Designing a minibinder against the RelE toxin

The binder covered a mostly helical face of RelE, a bacterial addiction module toxin, along with a neighbouring strand at the start of its chain. Leucines and valines made a nonpolar patch there, bordered by lysines, an arginine, asparagines and acidic side chains.

Target sequence: MWVLERSPFLDGKLKRLNKNHPAETKAMLENLDKYLKALNEGANPINIQAGWIHHEPDGIKALDQKGTKGKPAQTRLYIFPAESSRQLHVITAGDKSSQRTDIQESRDYIKPLKERKHGKTV

Starting binder, 69 residues with two helices: NEEEEEDEEEIAALISLLRFLFQVLRLQAEDDDEGNEEAFRSILEVIIRVIRRIFRLIRRLIRFRRRRQ

Predicted complex (target, then binder):
């Protein structure tokens, strides 16, 4: 069984994103639910693919805003599935303007997780 | 039975997600800003949906156990 873990970066970023983009945030959280369900059905993270999942460096995934009606802003929720511990880390969130920073923050966050175990990038 | 174990595991996963979502909801509630109502509602709607799914699974488990008696 996979469990969710929260990074220390998440709460402030997600709170602000939800204030500015509530419909997009709802869609991303619904996509998080779908992703967690796929993991718990036994899918290998490398094989979980959908149009709302973006594969970033070092095994980081970005869940986007697809599912939102109208013309949503481009938003992303950054996650990392740690297979050895079966922890799905929810790291940070942002819009299009912060993507490069969000990706780097996510990479920095997962670095100790990979060093602690026999961790492999997926 | 394999179906009951899958439902029990899904319920456990949904509880983990629900715990995560309540933490997000709490942070939204700490803000006193006008217009925060939509942000609060967006999280609450996801929570309600997860709770409904948990109840559907519990009802299914109760039906499974009654058939086995």

None of these binders was made or assayed, and all structures and outcomes were computed. Mutations always refer to the binder. Each candidate was built on, and compared with, the current lead, initially the starting binder.

1. The first candidate combined L17F, V46A and R49I, a large downgrade to predicted binding. F17 traded target L4 for L32, A46 lost target L29, and I49 gave up a salt bridge to target E30. Thinner packing on the nonpolar patch may have contributed.

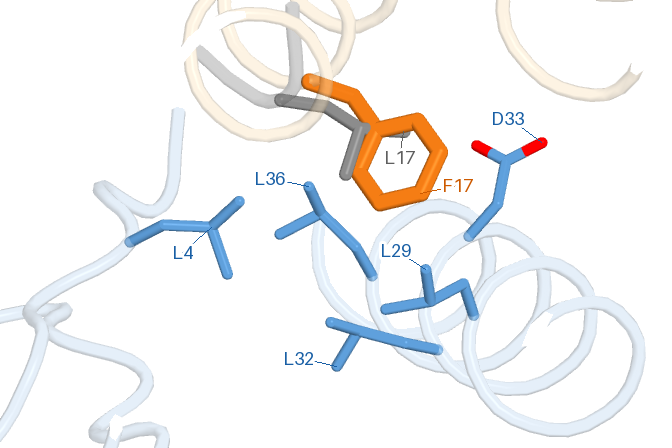
L17F near target L4, L29, L32 and D33, with the old side chain gray, the new one orange and target residues blue. Here and below, any dashes link polar atoms that lie close in one sampled model; only those that persist from model to model count as bonds in the text.

2. All told, the S16A, E45H, R49Y and R53L candidate was predicted to bind far more weakly. The original residues had supplied a hydrogen bond to the target's L4 backbone and salt bridges to its K26, E30 and D33. No reliable pose emerged, so the new contacts were unknown.

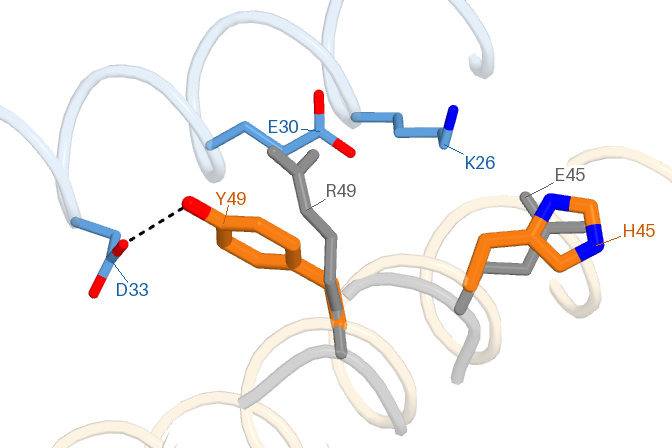
R49Y and E45H beside target K26, E30 and D33.

3. In this binder, Q23A, D33P and E38N reduced modelled binding. Alanine could not keep the helix 1 glutamine's hydrogen bond to target R6, and proline removed the loop's salt bridge to target K19. Either loss could have mattered, whereas N38 still rested on target P22.

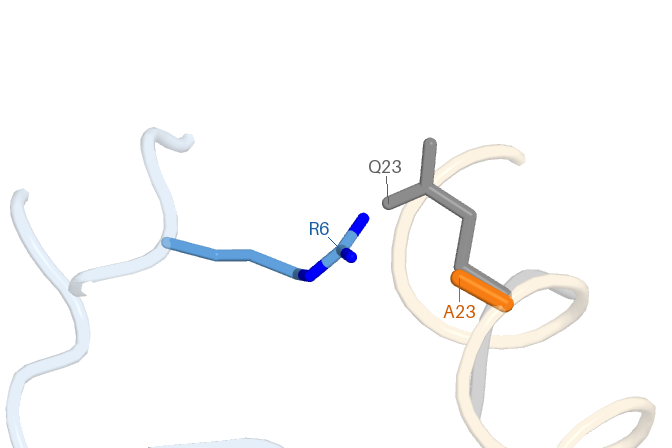
Q23A beside target R6.

4. Judged against the current lead, the predicted hold of Q23N, Q28M, E38P and R49L was about as firm. N23 hydrogen-bonded to target D11 instead of R6, and M28 lay against target K15 and N18 without glutamine's hydrogen bonds. P38 kept target P22. Binder R49's salt bridge vanished, suggesting it was dispensable here.

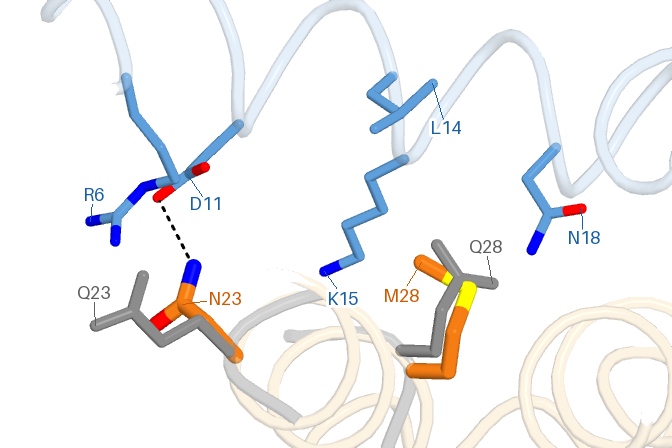
Q28M and Q23N near target R6, D11, K15 and N18.

5. The candidate carrying Q28A, D31L and R53W fell far short of the current lead in computed binding. Binder Q28 had hydrogen-bonded to target K15 and N18, D31 had touched that same lysine, and R53 had paired with target D33. The complex could not be modelled with confidence, leaving the cause open.

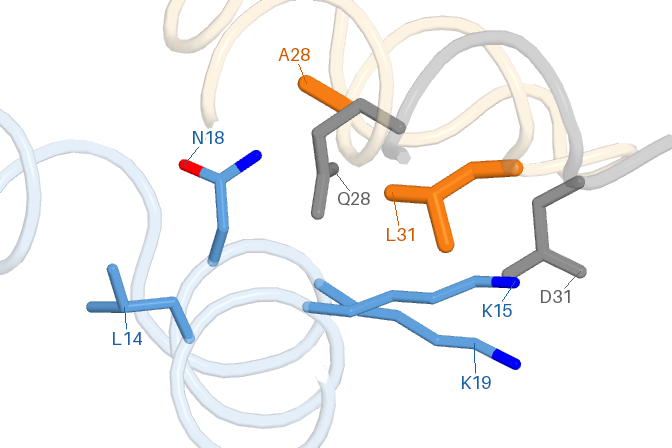
Q28A and D31L near target K15, N18 and K19.

6. Modelled with the target, F20I, V24A and I43Y made a seemingly weaker binder. Binder F20 had reached target L4, R6, L10, L32 and V90; the smaller isoleucine missed L10 and L32. A24 only grazed target L14. Y43 added contacts to target L14 and L29, apparently too little to compensate.

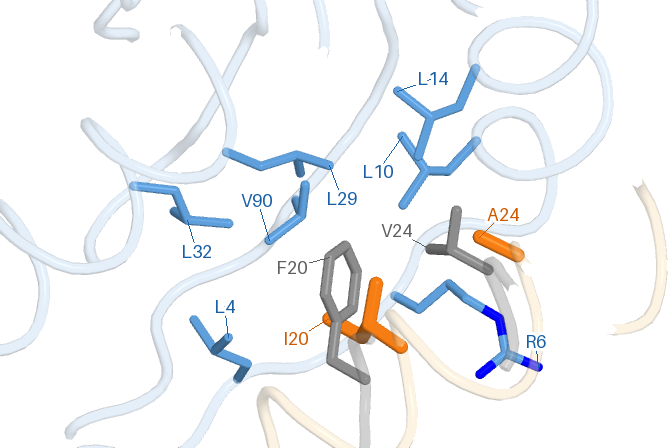
F20I and V24A among target L4, L10, L14, L32 and V90.

7. Together, L17M, A39G and S42D amounted to a predicted downgrade. M17 reached further, adding target L32 and L36. On helix 2, however, G39 and D42 both lost hydrogen bonds to target N18, and binder V46 slipped off target L29. That loosening may have outweighed the gain.

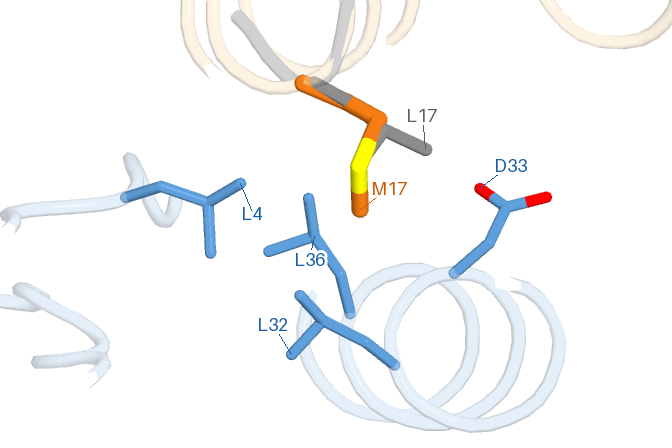
L17M near target L4, L32, D33 and L36.

8. Overall, N1S, L21F, E38K and A39G left expected binding about the same. Binder position 1 had no lasting contact, F21 kept target L29, and K38 kept target P22. This time G39 preserved the backbone hydrogen bond to target N18, an interaction that needs no side chain.

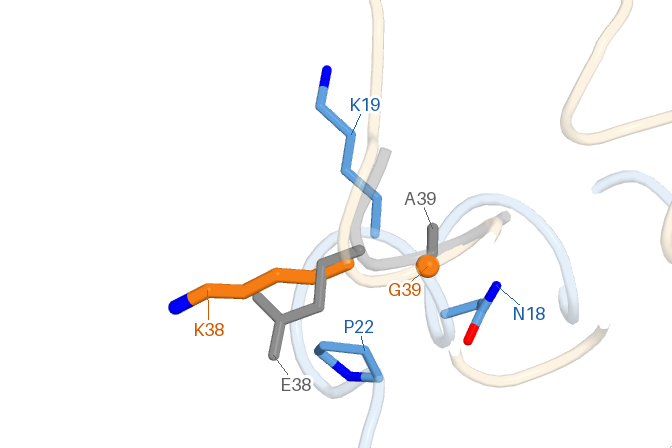
A39G and E38K beside target N18, K19 and P22.

9. Introducing Q23H, V24L and N36S boosted predicted binding. H23 hydrogen-bonded to both target R6 and D11, where glutamine had reached only R6; a histidine ring can accept and donate at once. L24 extended from target L14 to L29, while S36 made no steady contact. The first two were plausible sources of the gain, and all three entered the current lead.

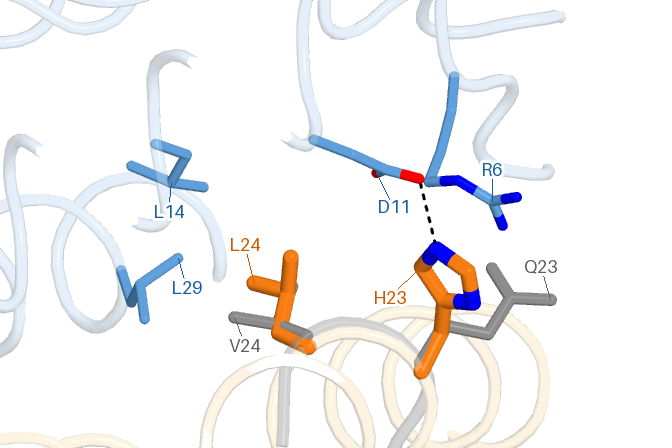
Q23H and V24L near target R6, D11, L14 and L29.

10. With H23K, V50H and R53Y, the modelled hold was much looser than the current lead's. K23 formed a salt bridge to target D11 but put a positive charge beside target R6. H50 hydrogen-bonded to target D33, while Y53 lost the salt bridge to it. Repulsion and that lost pairing were both possible causes.

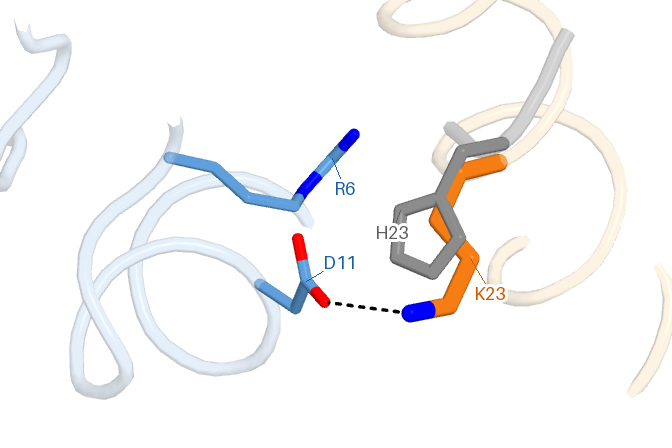
H23K beside target R6 and D11.

11. The candidate bearing E10A, A12I, A13S and F64L outperformed the current lead in predicted binding. Alanine 13, on helix 1, had only brushed the target, but serine's small hydroxyl hydrogen-bonded to target N40 and the W2 backbone, the likeliest gain. I12 stayed on target M1, and A10 and L64 had no stable contacts. All four were carried forward.

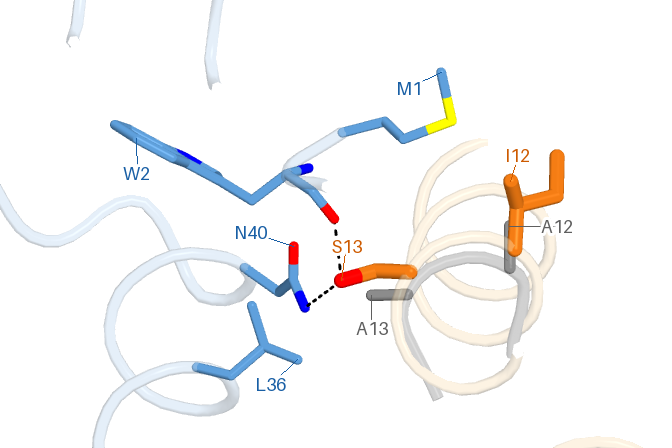
A13S and A12I near target M1, W2 and N40.

12. In the modelled complex, E38K, F40V and S42F seemed to make little difference to binding. F42 exchanged serine's hydrogen bond to target N18 for packing across target P22, A23 and K26, perhaps an even trade. K38 still touched target P22, and binder position 40 stayed out of the interface.

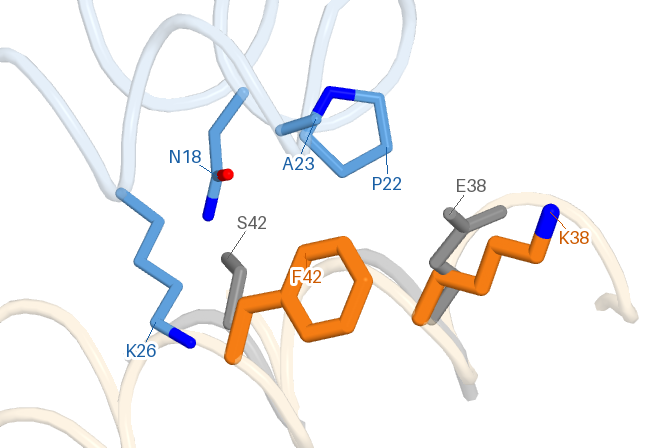
S42F and E38K near target N18, P22, A23 and K26.

13. As a set, E30Q, S42F and I43V were neutral for predicted binding. F42 made the same exchange as before. Binder Q30 gained a hydrogen bond to target K15, while the shorter V43 drew back from target N18, so gains and losses may have cancelled.

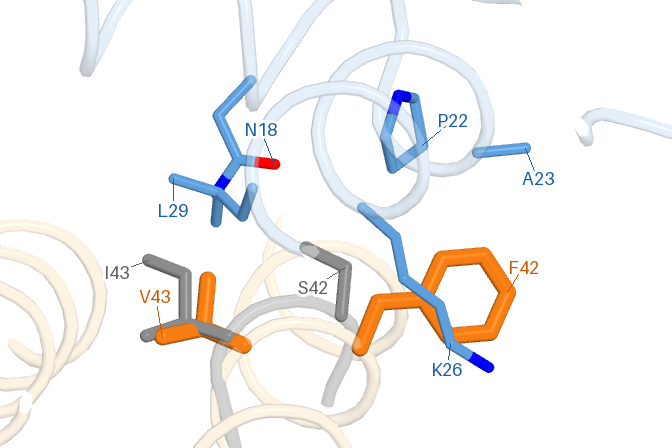
S42F and I43V near target N18, P22, K26 and L29.

14. On balance, S36T, V46L and I51R were expected to bind more weakly. T36 picked up target K19, L46 added target E30, and R51 had no steady partner. Yet binder L21 lost target L29, and S42 lost target N18 and P22. The bulkier leucine may have displaced its neighbours.

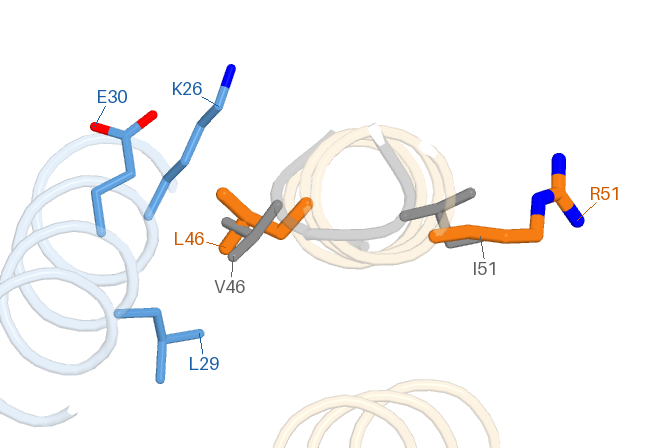
V46L and I51R, with target K26, L29 and E30.

15. In this binder, E38K, A39G and R49N hardly altered computed binding. K38 retained target P22, and G39 its backbone bond to target N18. N49 surrendered salt bridges to target E30 and D33 but also removed a positive charge near target K34, possibly offsetting the cost.

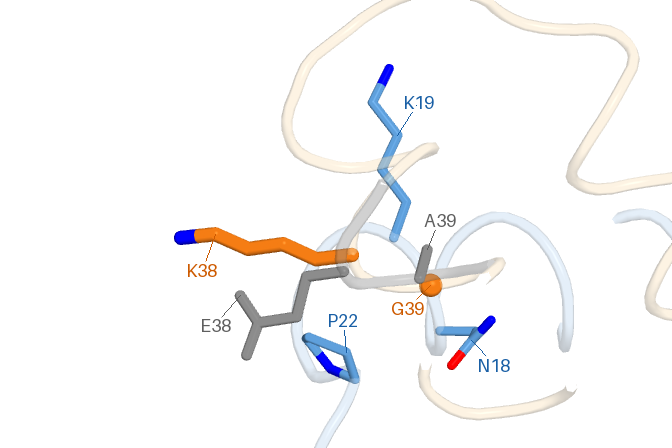
A39G and E38K alongside target N18, K19 and P22.

16. Against the current lead, S13Y, H23E and Q28Y gave a looser predicted hold. Y13 spread over target M1, L36, K37 and N40 but lost both of serine's hydrogen bonds. E23 paired with target R6 and abandoned D11. Y28 added contacts to target K15 and K19, which seemingly could not replace those polar links.

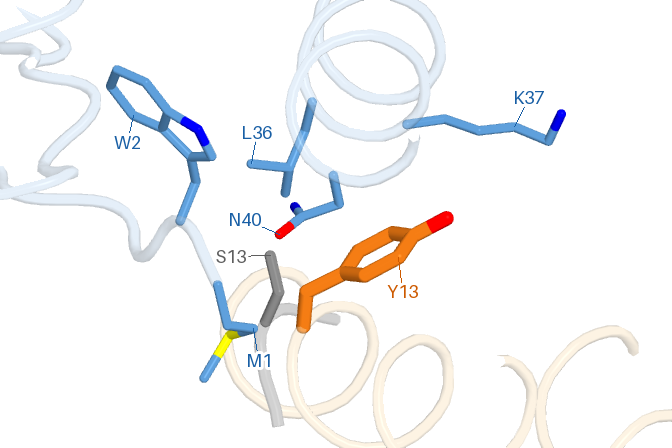
S13Y near target M1, W2, L36, K37 and N40.

17. The candidate with I12L, S13R and A39H trailed the current lead by a wide margin in predicted binding. R13 reached target D33 for a salt bridge but lost the hydrogen bonds to target W2 and N40, and binder L17 came off target L36. L12 kept target M1, and H39 added target K19. As with tyrosine, a large residue at position 13 may have unseated helix 1.

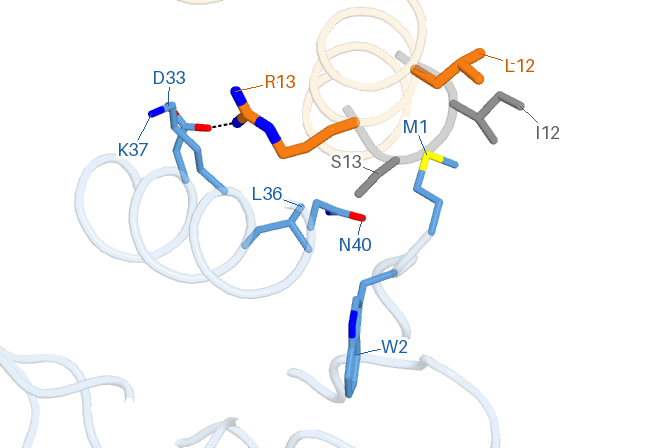
S13R and I12L near target M1, W2, D33 and N40.

Candidate 11 was the best overall, with a confidently modelled interface and predicted binding far above the start. It carried E10A, A12I, A13S, Q23H, V24L, N36S and F64L.

Final sequence: NEEEEEDEEAIISLISLLRFLFHLLRLQAEDDDEGSEEAFRSILEVIIRVIRRIFRLIRRLIRLRRRRQ

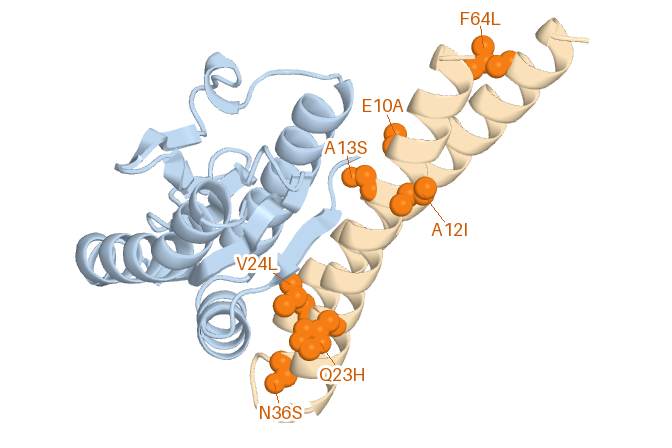
The final complex, with the target pale blue, the binder pale orange and side chains that differ from the start as orange spheres.

Since mutations always came in groups, lessons about single positions remained inferences. The predictions favored a nonpolar core of binder L17, F20, L21, L24 and V46, covering target L4, L10, L14, L29, L32 and V90. Beside it they favored precise polar contacts: a small serine at binder position 13 for target W2 and N40, and histidine at 23 spanning target R6 and D11. Binder R53, paired with target D33, seemed worth keeping, as every candidate replacing it fared far worse. Binder positions 38 and 49 tolerated varied side chains, and 42 accepted serine or phenylalanine. The predictions argued against shrinking the core, placing bulky residues at binder position 13, or putting either charge at 23.